Single substitutions in a minibinder against a Natronoarchaeum DUF7344 protein

The target is a DUF7344 domain-containing protein from Natronoarchaeum.

Target sequence: MSEEYGSRGEQGDAERDDGPIEFDRLFSCLSTARRRYALYCIVETPATALSTTELVNELAALERRVSDEIPPRDEIELSLRHTHLPKLSSAGVIDYDPERSVVSYCGGRRADRWLARTMDAELDRPMD

Starting binder: SNLEKAREVQKEMGEEVEKIYEKAKKSDDPKERERGKRVKLAYVKLAEAIFKSIFKSIKKQEKQ

Predicted structure:
């Protein structure tokens, strides 16, 4: 006799009682600069998915602007694929598809507002 | 300035985080009390990381 699968909605609701993400996981995840910058790059992308190749390019450019250190591109890409994108996905702010090598933002409205203000303050569009 | 913007964000989110912590601290559920501690600690570390990042960015821009 097959099992029924009516509990998905309840499971999702329990995880979203404070919104779509858990703040302790989000804040812990974002304390690392590269993860925070990666999320900023993803959030600025239009509704379509962003390739990890383009993300690496944008992230490397961003890190060059905000830091004296110039990390090797291979290091950025490896850390994104193996550590940072999985952690961001686990925190619920992105969808990461490693087979297709694409990411997209899926954070909630509370995360949206906080991220927009934090990004404006931290990045201070110096090219404007 | 970036520092002024960051302080405004920290004040707004810090107030929300403090409410979460204070409510959790009074809970009868030990998991909820521990969750409140984690949220507050994680936020403090994040705020410190953001300010450090802003200082690095300002110093770099001043040299260019």
């Amino acid at each position: 006799m097959s099992e029924e699968y009516g509990s998905r909605g309840e499971q999702g609701d329990a995880e979203r009682d404070d919104g779509p993400i858990e703040f302790d996981r989000l804040f812990s995840c974002l304390s690392t600069a590269r993860r925070r910058y990666a999320l900023y790059c993803i959030v600025e992308t239009p509704a379509t998915a962003l390739s990890t190749t383009e993300l690496v390019n944008e992230l490397a450019a961003l890190e060059r602007r905000v830091s004296d250190e110039i990390p090797p591109r291979d290091e950025i890409e490896l850390s994104l694929r193996h550590t940072h994108l999985p952690k961001l996905s686990s925190a619920g702010v992105i969808d990461y598809d490693p087979e297709r090598s694409v990411v997209s933002y899926c954070g909630g409205r509370r995360a949206d507002r906080w991220l927009a203000r934090t990004m404006d303050a931290e990045l201070d569009r110096p090219m404007d | 300035s970036n520092l002024e913007k960051a302080r405004e964000v920290q004040k707004e989110m810090g107030e929300e985080v403090e409410k979460i912590y204070e409510k959790a601290k009074k809970s009868d559920d030990p998991k909820e009390r521990e969750r409140g501690k984690r949220v507050k600690l994680a936020y403090v570390k994040l705020a410190e990381a953001i300010f450090k990042s802003i200082f690095k960015s300002i110093k770099k821009q001043e040299k260019q």

All structures and binding outcomes here are computed, not measured.

Q61R: predicted binding holds steady versus the starting design. Gln61, on the binder's second helix, rests against target Pro126, whereas arginine forms a salt bridge with target Asp124. The charges suit each other, but the trade brings no clear gain, and Gln61 stays.

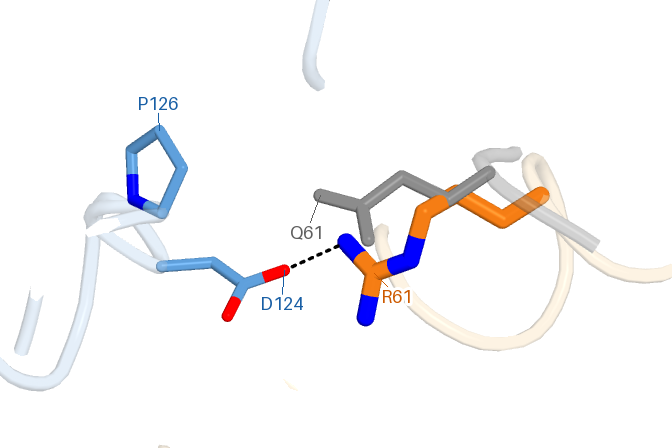
Q61R beside target Asp124 and Pro126, with the old side chain in gray, the new one in orange and target residues in blue. These views use one predicted model apiece and draw its polar contacts as dashes; the text counts only contacts that most of the models share.

The next design carries I20M and is predicted to outperform the starting binder. Ile20, on the first helix, has no lasting contact with the target, but methionine reaches target Phe23. Its longer, flexible side chain probably helps by covering that hydrophobic ring. This becomes the best design so far.

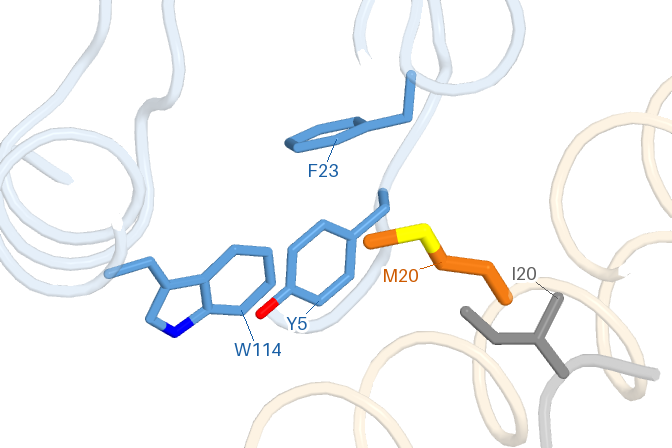
I20M with target Tyr5, Phe23 and Trp114.

With N2Q, the binder is expected to bind as before. Asn2, at the start of the first helix, hydrogen-bonds to the backbone of target Ala121 and lies against Asp124. Glutamine keeps both contacts and adds a hydrogen bond to the backbone of target Glu122, while elsewhere binder Glu16 loses its salt bridge to target Arg110. Asn2 is retained.

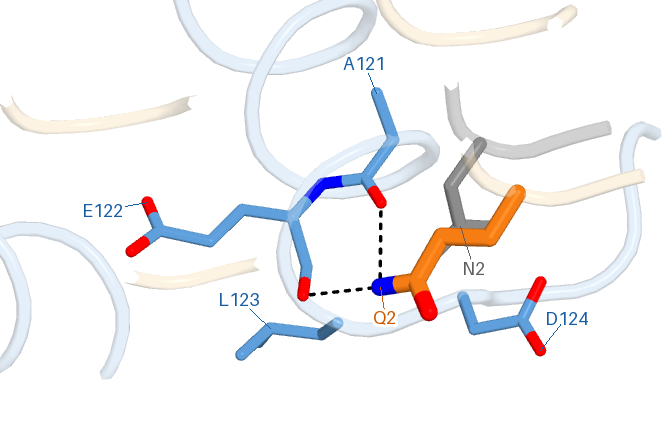
N2Q with target Ala121, Glu122, Leu123 and Asp124.

R35Y: computed binding stays level with the best design so far. Arg35, on the second helix, only grazes target Asp24. Tyrosine lies against target Glu22 and Asp24 and hydrogen-bonds to the Phe23 backbone. Other contacts come and go, with the binder's Glu16 salt bridge again lost, which may offset the closer fit. Arg35 stays.

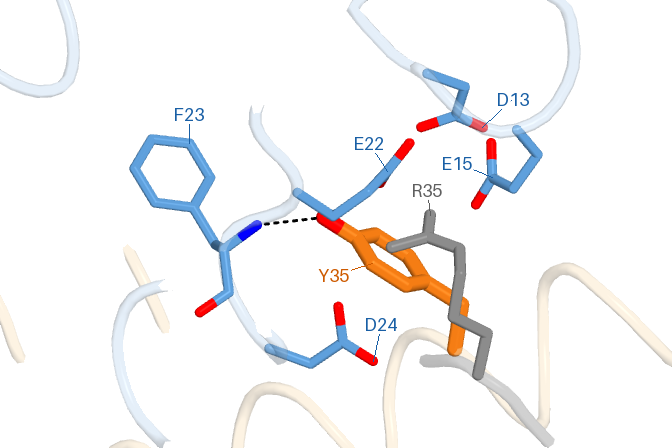
R35Y with target Glu22, Phe23 and Asp24.

A design carrying N2I matches the best so far in predicted binding. Isoleucine still touches target Asp124, but its side chain cannot hydrogen-bond to the Ala121 backbone. Nearby, binder Lys5 loses its salt bridge to target Asp120, while binder Val9 and Met13 gain contacts. Since asparagine, glutamine and isoleucine fare alike, the hydrogen bond from position 2 looks dispensable. The substitution is not kept.

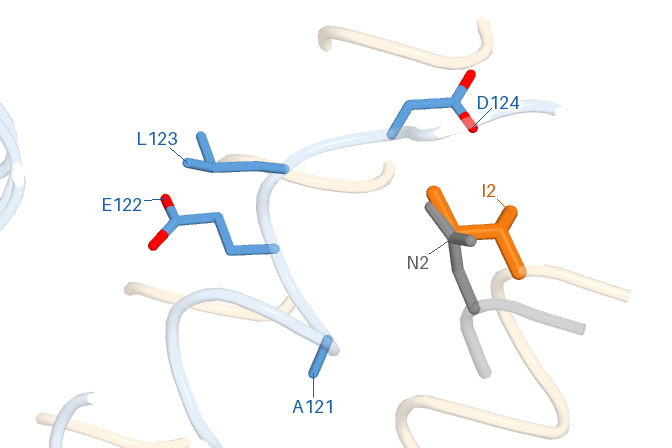
N2I with target Ala121, Glu122, Leu123 and Asp124.

With K23Y, the binder is predicted to bind about as readily as before. Neither lysine nor tyrosine at this first-helix position holds a contact with the target, which probably explains the indifference, although binder Met20 now also touches target Arg110. Lys23 remains.

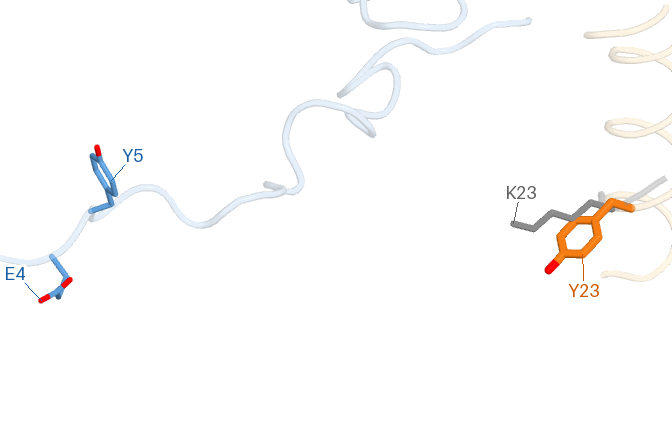
K23Y with target Glu4 and Tyr5.

Y43F: predicted binding improves over the best design so far. Both rings sit against target Phe27 from the binder's second helix, so the contacts do not explain the gain. The only chemical difference is the tyrosine hydroxyl, which may be poorly accommodated beside this hydrophobic patch. Phe43 is carried forward along with Met20.

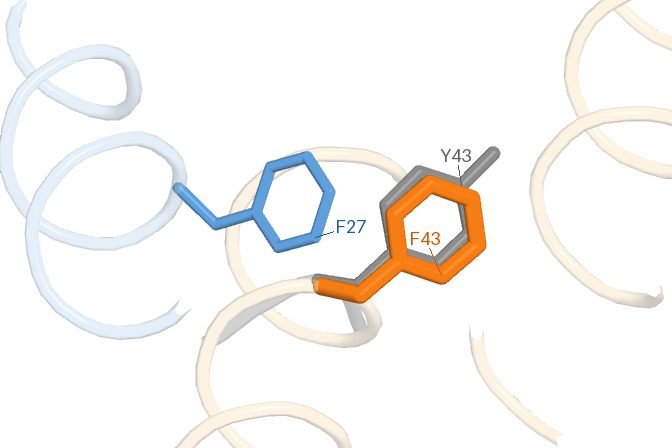
Y43F with target Phe27.

The design with I50Y falls far short of the best so far in predicted binding. Ile50, on the second helix, fits against target Arg36 and Thr118. Tyrosine leaves Arg36, touches target Phe27, Leu30 and Thr118, and hydrogen-bonds to Thr118, but the whole binder shifts. Despite some new contacts, binder Asn2, Lys5 and Val17 lose their holds on target Ala121, Asp120 and Phe27, respectively. The ring is probably too large for the space isoleucine fills, and Ile50 stays.

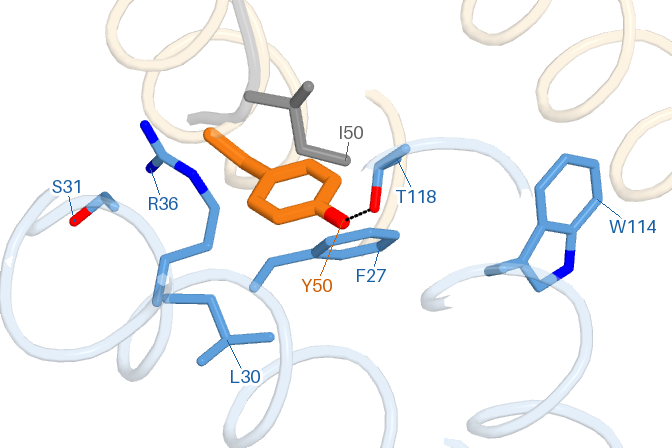
I50Y, with the old binder laid onto the new pose, among target Phe27, Leu30, Ser31, Arg36, Trp114 and Thr118.

With V17I, the binder is expected to bind much as it did. Valine and isoleucine both meet target Phe27 from the first helix, and the extra carbon finds no new partner. A few contacts change elsewhere, but valine appears sufficient and is retained.

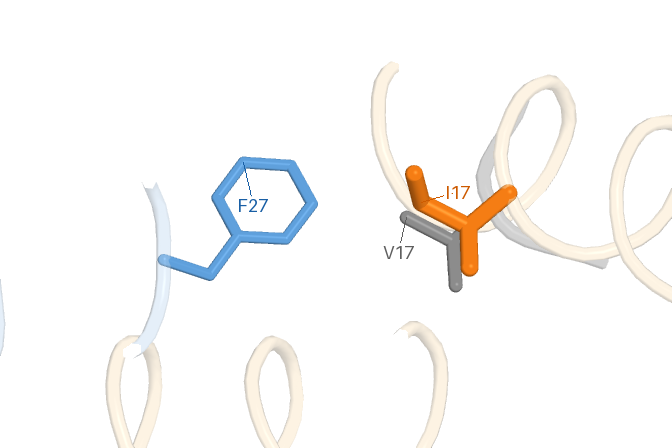
V17I with target Phe27.

L46F: modelled binding improves on the best design so far. Leu46, in the middle of the second helix, contacts target Phe27 and Leu30. Phenylalanine keeps both and extends to target Thr118, so it probably fills this largely hydrophobic site more completely. There seems to be room for a ring here, just one helical turn from position 50. Phe46 joins Met20 and Phe43.

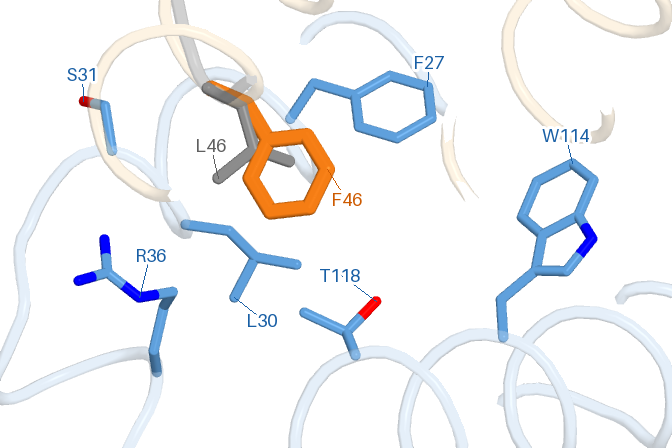
L46F with target Phe27, Leu30, Trp114 and Thr118.

A design carrying I54Y is predicted to bind less well than the best so far. Ile54, further along the second helix, nestles against target Ala121 and Glu122, whereas tyrosine finds no stable contact. Binder Asn2, Lys5 and Phe46 also lose contacts with target Ala121, Asp120 and Thr118, respectively, though binder Arg35 gains a salt bridge to target Asp24. The ring likely cannot settle where the compact side chain does. Ile54 stays.

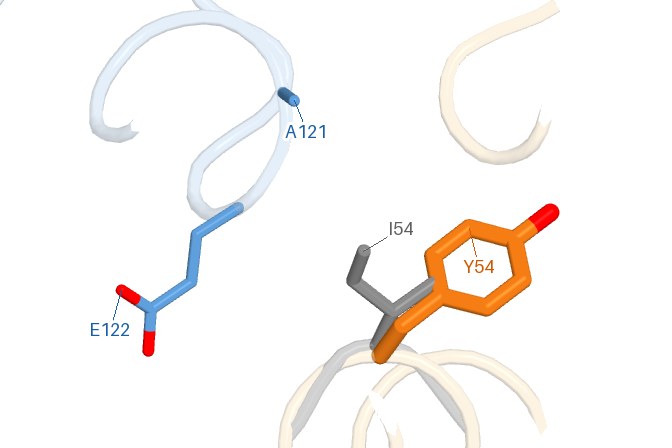
I54Y with target Ala121 and Glu122.

With F43Q, the binder is predicted to bind as before. Glutamine still lies against target Phe27, although binder Met13 loses touch with that ring. Position 43 therefore seems not to need an aromatic, or even a nonpolar, side chain, and the earlier gain may reflect something unfavorable about tyrosine in particular. Phe43 is kept.

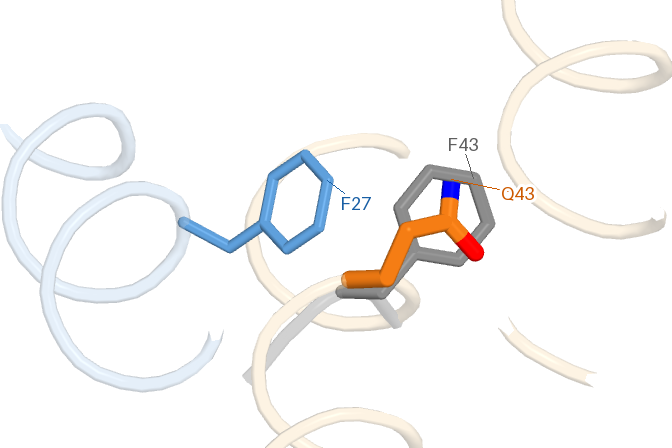
F43Q with target Phe27.

K5Q: predicted binding holds steady against the best design so far. Lys5, on the first helix, lies along target Asp120 and Ala121 and forms salt bridges with Asp120 and Asp124. Neutral glutamine gives up both bridges and only brushes the surface, and binder Phe46 loses contact with target Thr118. The bridges may be worth little because water competes for such charges. Lys5 remains.

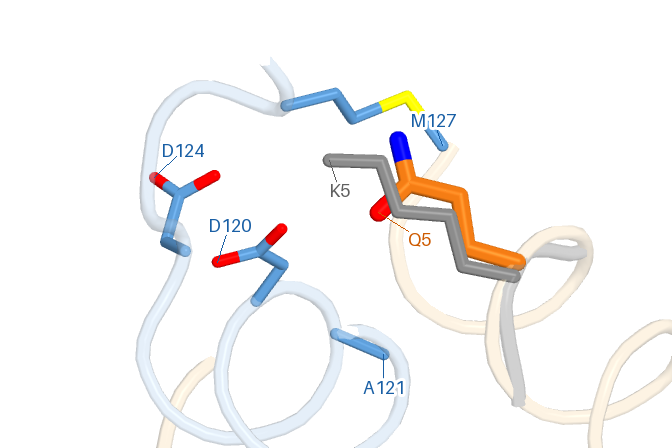
K5Q with target Asp120, Ala121, Asp124 and Met127.

The design carrying E16Q equals the best so far in computed binding. Glu16, on the first helix, forms a salt bridge with target Arg110 and rests against Trp114. Glutamine, nearly the same shape, keeps the Trp114 contact and hydrogen-bonds to Arg110, so the charge appears unnecessary. Glu16 is left in place.

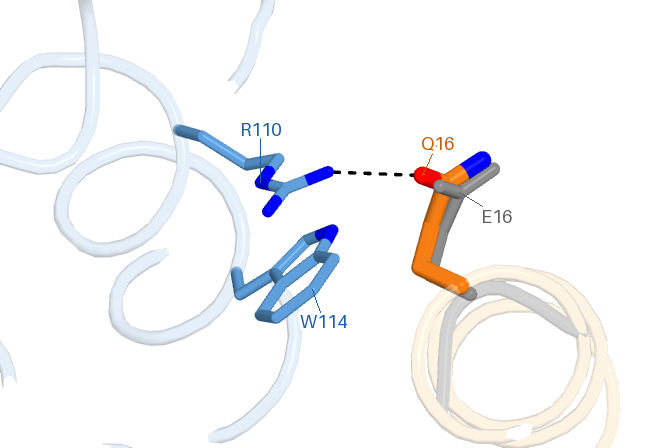
E16Q with target Arg110 and Trp114.

With K5Y, the binder's expected binding is essentially unchanged. Tyrosine drops the salt bridges to target Asp120 and Asp124, keeps the Ala121 contact, and both leans on and hydrogen-bonds to target Arg117. Charged, neutral polar and aromatic side chains all fare alike here, which suggests a permissive position. Lys5 stays.

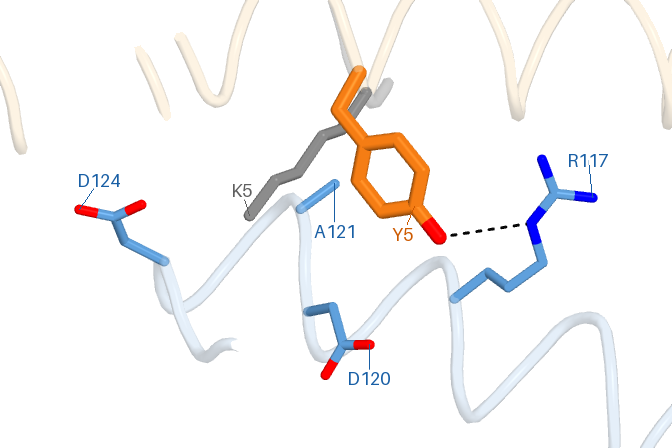
K5Y with target Arg117, Asp120, Ala121 and Asp124.

A42Q: modelled binding stays even with the best design so far. Ala42, on the second helix, touches target Asp24, Phe27 and Ser28. Glutamine keeps the last two, and the backbone of binder Phe46 gains a hydrogen bond to target Ser31. The longer side chain seems to be accommodated without adding much, and Ala42 is retained.

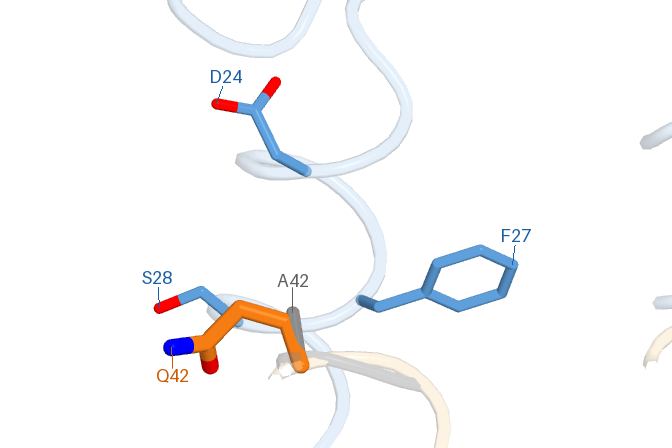
A42Q with target Asp24, Phe27 and Ser28.

The best design overall is I20M/Y43F/L46F. It is predicted to bind far better than the starting design, with a confidently modelled interface.

Final binder: SNLEKAREVQKEMGEEVEKMYEKAKKSDDPKERERGKRVKLAFVKFAEAIFKSIFKSIKKQEKQ

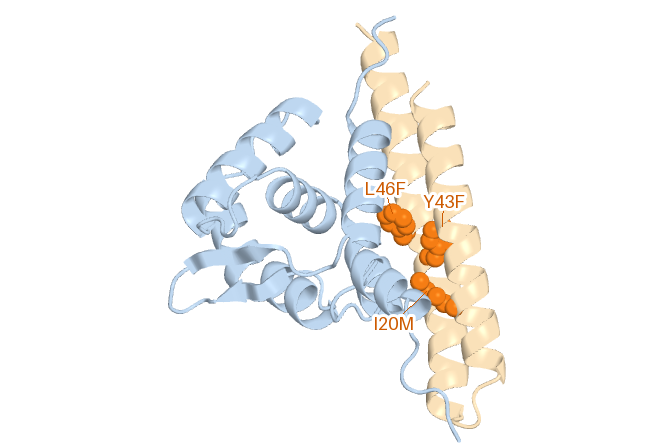
The whole final complex, with the target in pale blue, the binder in pale orange and the side chains at positions 20, 43 and 46 as orange spheres.

The predictions favor a binder whose two helices cover the target's hydrophobic surface at Phe23, Phe27, Leu30 and Trp114. Phe27 is the hub, contacted by binder Met13, Val17, Val39, Ala42, Phe43 and Phe46. The favored choices are a long, flexible hydrophobic side chain such as methionine at position 20 to reach target Phe23, and phenylalanine at 46 to span target Phe27, Leu30 and Thr118. At 43, phenylalanine is preferred to tyrosine, though glutamine does about as well. Valine or isoleucine serves at 17, and alanine or glutamine at 42.

Positions 50 and 54 favor the compact isoleucine, the first against target Arg36 and Thr118 and the second against Ala121 and Glu122. Tyrosine is to be avoided at both, especially at 50, where it displaces the binder, and other bulky rings may carry the same risk. The polar contacts around this core look more forgiving: substitutions at binder positions 2, 5, 16, 35 and 61 add, remove or exchange hydrogen bonds and salt bridges with little change in predicted binding.